Designing a minibinder for a Streptomyces DUF5133 protein

A site made of helices and loop residues posed a mixed chemical problem: a binder had to fit nonpolar side chains lying among charged ones, and to compensate any polar group that it cut off from water. The site belonged to a DUF5133 domain-containing protein from Streptomyces, and the sequence used may be just one domain of it.

Target sequence: MLMAHPAVLTKLIEEYDALSKLDAHNGTPAVRQRLADVAYTLCVSTGTKDVDAALVAARHQLPGARPEDDSLLTA

Starting minibinder, 81 residues: SEEKEKLKKILKFIKKAIKKGTKKSFEKLAKVMFELADSEPIKDFAENLEYYVEKGVDPKEIRKFLKKVADFVLNKIKKLQ

This is the structural model for those sequences.
């Protein structure tokens, strides 16, 4: 698994989340293209084959990500 | 178009870097990508490339990454027809 740049991963995660919400609300061809580009970039950056795996991998690589106890603060 | 020509140049440099496989070739590629990028994915790939070189990632893994970047660039060129 590639260790992508933390700032790039953080930006990509934020963009993916925002674009996913925008696509669900206003799914224009431009939005879908941007979402596809971000998803592809996430996969390539993390060495994974789908965006769900990429998001998990990215969270594991980021500073402050998933110390044993901190990962339980999602609620 | 000017965007298409920039992407073609980036693709040529990606292919050169894959062939050379040296730290200096990867660094030069990153500079070209930053200089010519008109979109965030290309800039993100360039930042990742620089990071991989800095971290001492195995050149074979960097080549695998660059092959996927080349596929992305080629697809963008085709969509600009």
């Amino acid at each position: 698994m590639l260790m992508a740049h933390p700032a790039v991963l953080t930006k990509l995660i934020e963009e993916y989340d925002a674009l996913s919400k925008l696509d669900a609300h206003n799914g224009t061809p431009a939005v879908r293209q941007r979402l596809a580009d971000v998803a592809y970039t996430l996969c390539v950056s993390t060495g994974t084959k789908d965006v769900d795996a990429a998001l998990v991998a990215a969270r594991h690589q980021l500073p402050g990500a998933r110390p044993e106890d901190d990962s339980l603060l999602t609620a | 178009s000017e965007e298409k020509e920039k992407l073609k140049k980036i693709l040529k440099f990606i292919k050169k870097a894959i062939k050379k496989g040296t730290k200096k070739s990867f660094e030069k590629l990153a500079k070209v990508m930053f200089e010519l990028a008109d979109s965030e994915p290309i800039k993100d790939f360039a930042e990742n490339l620089e990071y991989y070189v800095e971290k001492g990632v195995d050149p074979k893994e960097i080549r695998k990454f660059l092959k996927k970047v080349a596929d992305f660039v080629l697809n963008k060129i085709k969509k600009l027809q």

Nothing was measured in a laboratory; structures and outcomes alike were computed predictions.

1. The replacement K79->Q left predicted binding about where it was in the starting design. On binder helix 4, K79 had formed a hydrogen bond with target Q33, whereas the shorter glutamine only grazed that residue. Water competes well for such polar groups, which may explain why the bond seemed to be worth little. Lysine was retained.

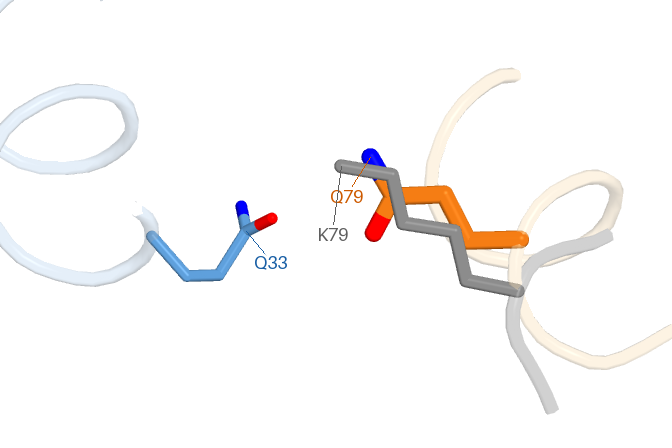
K79->Q beside target Q33, with the old side chain in gray, the new one in orange and the target in blue. Only one of the repeated predictions is pictured each time, with dashes for its possible hydrogen bonds; only those that persist from model to model count as bonds in the text.

2. N75->R made no appreciable difference in silico. The asparagine, also on binder helix 4, had no lasting contact with the target, and the longer arginine just reached target Y40. So light a touch apparently added little, and the starting design remained the best design so far.

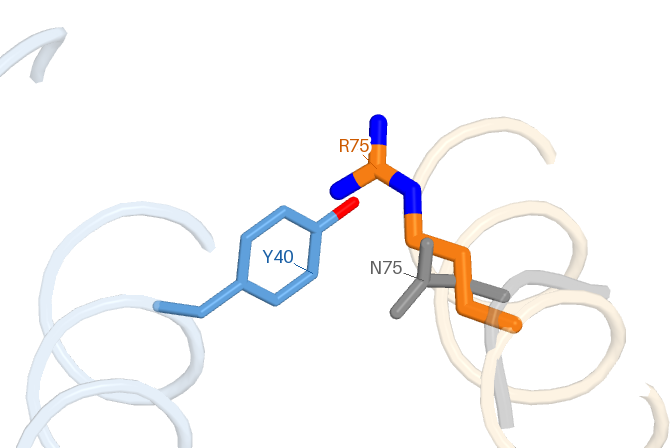
N75->R with target Y40.

3. Y52->N/F65->R was predicted to improve binding. On binder helix 3, Y52 had rested against target L2, M3 and A4; asparagine stayed against M3 and formed a hydrogen bond to its backbone. On helix 4, R65 preserved the phenylalanine's contacts with target L2 and V44 while adding hydrogen bonds to the backbone of target M3 and S45. Arginine can pack with its hydrocarbon stem and donate hydrogen bonds from its tip, so satisfying the target backbone was a plausible source of the gain. Neighboring contacts shifted too, and neither replacement could be credited alone. Both were carried forward.

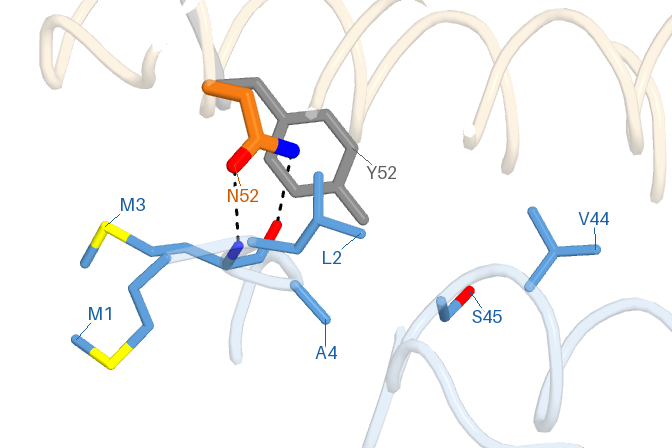
Y52->N among target M1, L2, M3, A4, V44 and S45.

4. With Y51->F/K68->T, predicted binding was weaker. On binder helix 3, phenylalanine covered target M3, A4, H5 and P6 just as tyrosine had. On helix 4, threonine still touched target V44, but the backbone hydrogen bond between position 68 and target Y40 disappeared. That loss, or the poor fit of a beta-branched residue in a helix, may have been responsible, although the missing tyrosine hydroxyl could also have mattered. The pair was dropped.

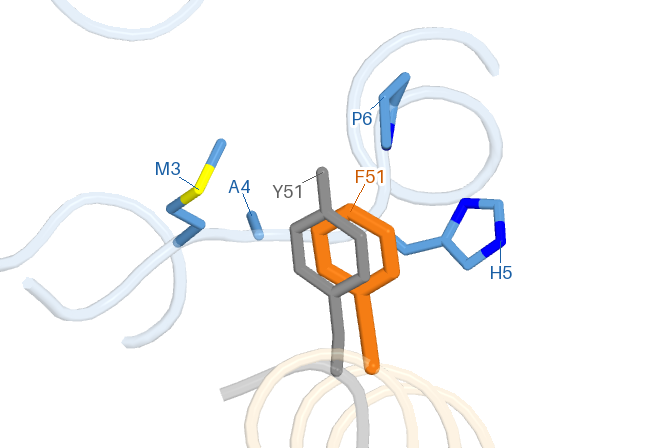
Y51->F with target M3, A4, H5 and P6.

5. D44->L/Y51->W was predicted to impair binding severely. On binder helix 3, D44 had touched target V8 and formed a salt bridge with target K11, while Y51 lay along target M3 to P6. Leucine removed a charge and tryptophan added bulk, but the variant could not be placed reliably on the target, so there were no new contacts to explain the result. Neither replacement was kept.

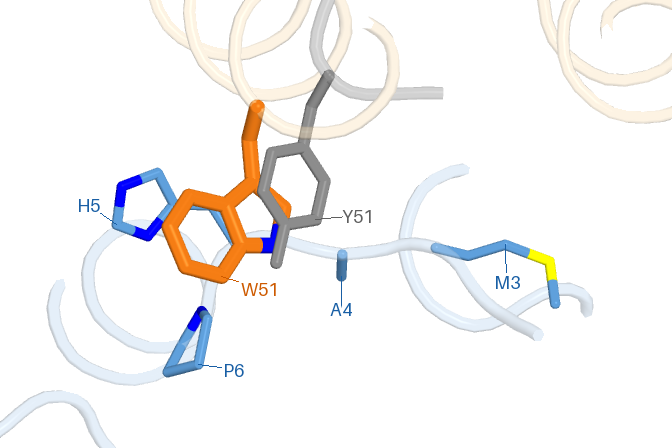
Y51->W with the target stretch from M3 to P6.

6. E61->I performed about as well in silico as the best design so far. Glutamate and isoleucine both leaned on target L2 from binder helix 4, and a few contacts elsewhere faded, including a salt bridge from binder E40 to target K11. A more hydrophobic partner for L2 brought no evident benefit here, so glutamate stayed.

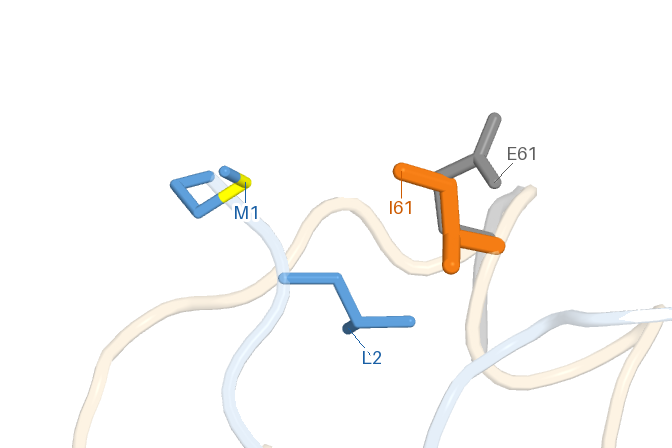
E61->I near target M1 and L2.

7. K55->R/K68->P was predicted to boost binding. On binder helix 3, arginine maintained the lysine's contact with target M3 and added a hydrogen bond to the backbone of target M1. Proline often disturbs a helix, yet on helix 4 it preserved both the backbone hydrogen bond with target Y40 and the contact with target V44. Elsewhere, binder F45 came against target Y40, while binder K76 lost its salt bridge to target D37. The new bond to M1 offered a reasonable explanation, but the replacements were not tested separately. Both were adopted.

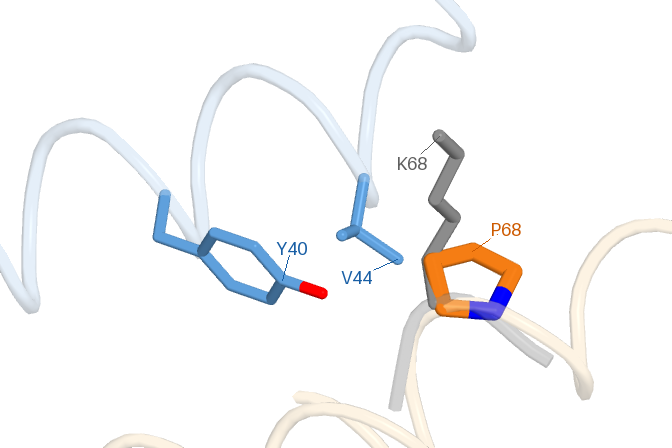
K68->P with target Y40 and V44.

8. V57->A outperformed the best design so far in silico. From a binder loop, valine had pressed against target M1 and L2, which alanine hardly reached. Less contact did not explain the gain; perhaps the smaller side chain eased crowding near the start of the target chain. Alanine was carried forward.

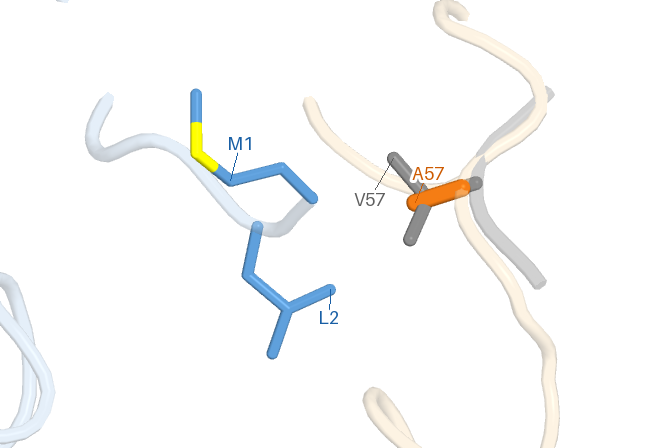
V57->A beside target M1 and L2.

9. Predicted binding was stronger after P41->M/D44->Y/N75->R. On binder helix 3, proline had touched only target D37, whereas the flexible methionine also reached target L12, V38 and T41. Binder D44 had contacted target V8 and T41 and paired with target K11. Tyrosine gave up that salt bridge, spread across target V8, K11, L12 and E15, and hydrogen bonded to E15. On helix 4, R75 gained a contact with target Y40, and binder K76 recovered its salt bridge to target D37. Since N75->R alone had been neutral in an earlier background, broader coverage of the target helices by M41 and Y44 seemed the likelier cause. All three were kept.

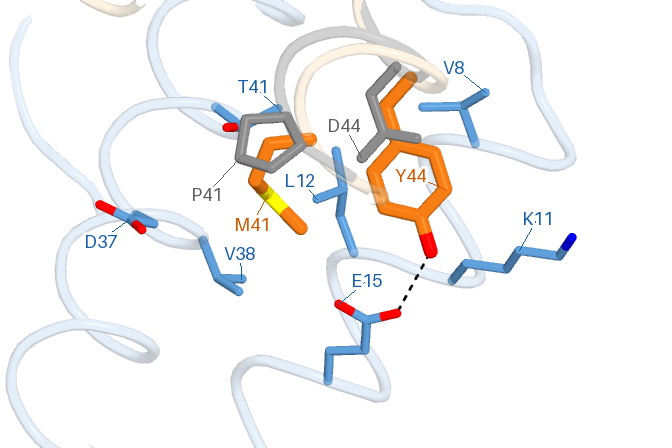
D44->Y/P41->M with target V8, K11, L12, E15, D37, V38 and T41.

10. F45->Y/R65->F was predicted to diminish binding. On binder helix 3, tyrosine still met target T41 and V44 and gained a hydrogen bond to T41, but lost the phenylalanine's contact with target Y40. At binder position 65, phenylalanine touched target L2 and V44 yet could not supply the hydrogen bonds that arginine by then made to the backbone of target V44 and S45. Their loss was a likely cost, though either replacement could have contributed. Both were discarded.

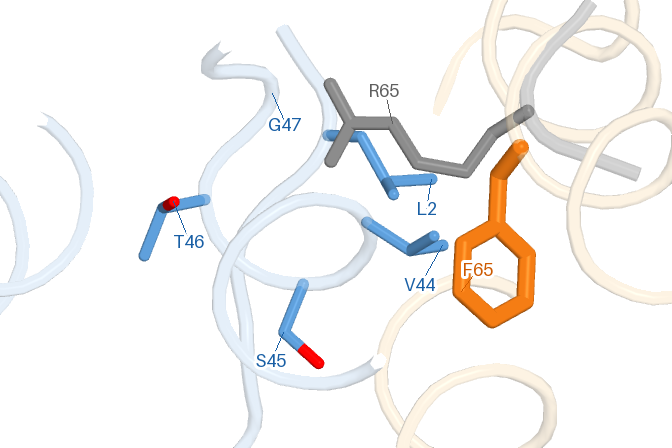
R65->F with target L2, V44, S45, T46 and G47.

11. N52->L/R65->F/K79->N underperformed by a wide margin in silico. Leucine, similar in size to asparagine, still met target L2 but had no polar group for the backbone of target M3. Binder F65 again lacked the arginine's backbone bonds, and binder N79 no longer reached target Q33. Even the unchanged binder R55 lost hold of target M1 and M3. Given the tolerance of position 79 in trial 1, the combined loss of backbone hydrogen bonds probably mattered most. The variant was set aside.

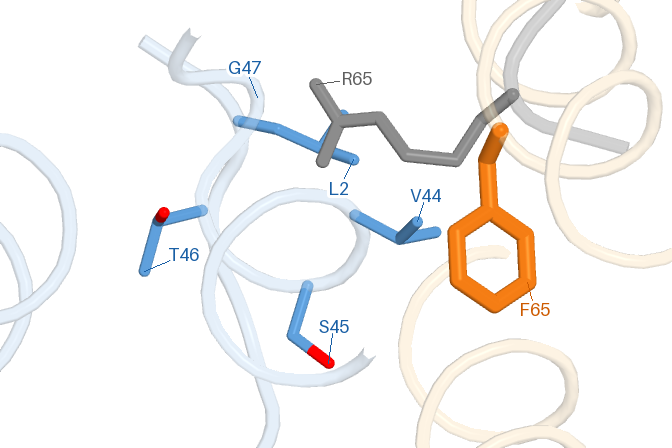
R65->F beside target L2 and the stretch from V44 to G47.

12. E47->Y/Y51->D made predicted binding much weaker. On binder helix 3, position 47 touched target V8 as either glutamate or tyrosine. At position 51, however, a ring spanning target M3 to P6 gave way to a small charged group that contacted only H5, and binder R55 lost its bond to target M1. This suggested that the largely nonpolar stretch needed a broad covering surface, although the effect was not isolated. Neither replacement was retained.

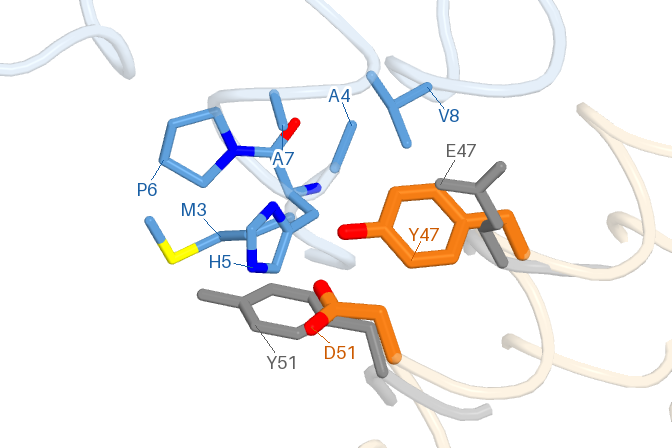
Y51->D/E47->Y with target M3 through V8.

13. For N48->F/R55->V/R65->T, predicted binding was far weaker. On binder helix 3, N48 had touched target A4 and linked two parts of the site through hydrogen bonds to target S45 and the backbone of target H5. Phenylalanine contacted target L2, M3, A4 and S45 but made neither bond. Binder V55 fell out of steady contact, and binder T65 held only target L2. Extra nonpolar contact apparently could not make up for hydrogen bonds lost at all three positions, and the best design so far stood.

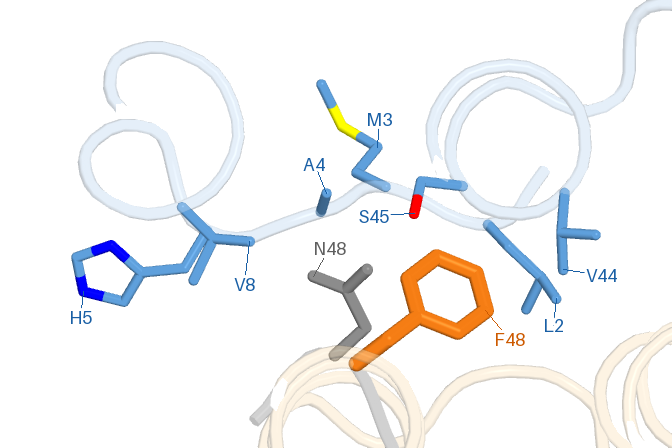
N48->F among target L2, M3, A4, H5, V8, V44 and S45.

14. P68->G/R75->A was predicted to impair binding. On binder helix 4, glycine preserved the backbone hydrogen bond with target Y40 but had no side chain to lay against target V44. Alanine could not reach target Y40 as arginine had, and binder F45 lost that ring too. Thinner packing, perhaps together with glycine's flexibility, may have accounted for the decline. The pair was not kept.

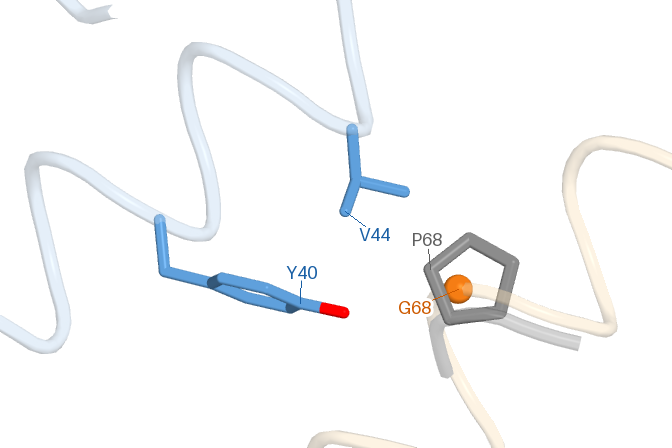
P68->G with target Y40 and V44.

15. M41->L/R65->F/R75->N was predicted to diminish binding sharply. Binder L41 kept the methionine's contacts with target D37, V38 and T41 but exchanged target L12 for R34, so it no longer spanned the two target helices. Binder F65 forfeited the bonds to the target backbone, and binder N75 lost target Y40. Every trial containing R65->F had underperformed, which pointed toward the arginine, though always in the company of other replacements. All three were rejected.

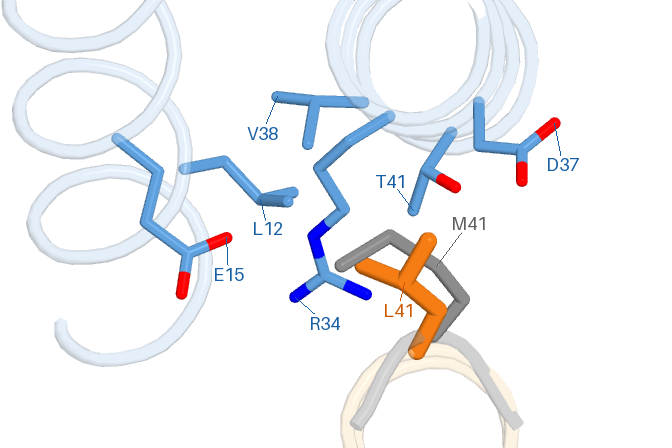
M41->L with target L12, E15, R34, D37, V38 and T41.

16. Y44->R/R75->S underperformed in silico. Of the tyrosine's packing partners, binder R44 kept only target V8; it also lost the hydrogen bond to target E15 and brought a positive charge close to target K11. Serine at binder position 75 no longer reached target Y40. Reduced coverage and charge repulsion were both plausible causes, and the pair was dropped.

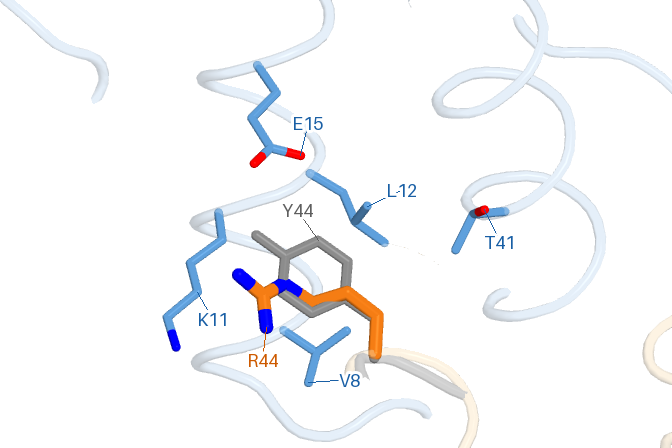
Y44->R with target V8, K11, L12, E15 and T41.

17. Predicted binding was weaker with F45->D/V69->F. Binder F45 had nestled against target Y40, T41 and V44, whereas aspartate only skimmed the latter two. On binder helix 4, position 69 made marginal contact with target V44 both before and after. Exchanging a ring for a charge beside a mostly nonpolar patch was the more visible cause, although the bulkier F69 might have disturbed the binder's own packing. Neither was adopted.

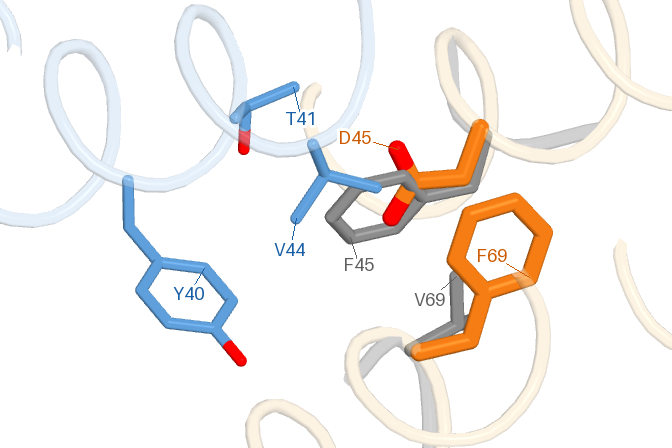
F45->D/V69->F with target Y40, T41 and V44.

The best design overall was the one from trial 9, carrying P41->M/D44->Y/Y52->N/K55->R/V57->A/F65->R/K68->P/N75->R. Its predicted binding was far stronger than that of the starting design, and its interface was modelled with confidence.

Final sequence: SEEKEKLKKILKFIKKAIKKGTKKSFEKLAKVMFELADSEMIKYFAENLEYNVERGADPKEIRKRLKPVADFVLRKIKKLQ

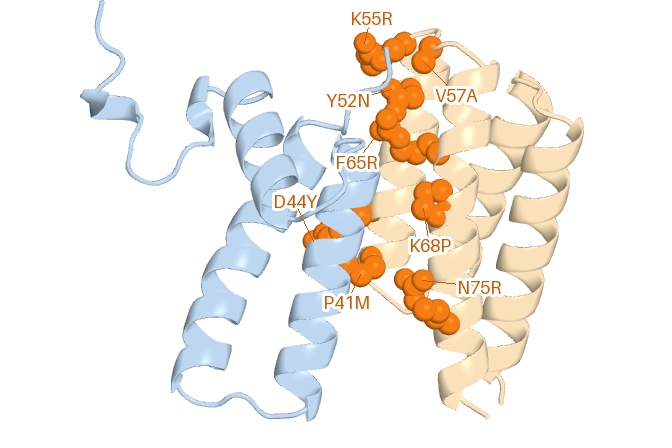
The whole final complex, with the target in pale blue, the binder in pale orange and the side chains that differ from the start as orange spheres.

For this target, the predictions favored a binder whose helices 3 and 4 combined hydrogen bonds to the target backbone with broad packing. Binder N48, N52, R55 and R65 supplied polar side chains for the target's first few residues and the region around target S45. Binder Y51 covered target M3 to P6, while a flexible nonpolar M41 and aromatic Y44 and F45 on the binder covered the target helices. A small residue was preferred at binder position 57, the only gain traced to a single replacement, and proline was accommodated at 68. Single replacements at binder positions 61, 75 and 79 mattered little.

The predictions disfavored variants that removed those hydrogen-bonding side chains, put aspartate in place of the rings at binder positions 45 or 51, set a positive charge beside target K11, or thinned the contacts around target Y40 and V44. Because these replacements came in groups, the cost of each remained an inference.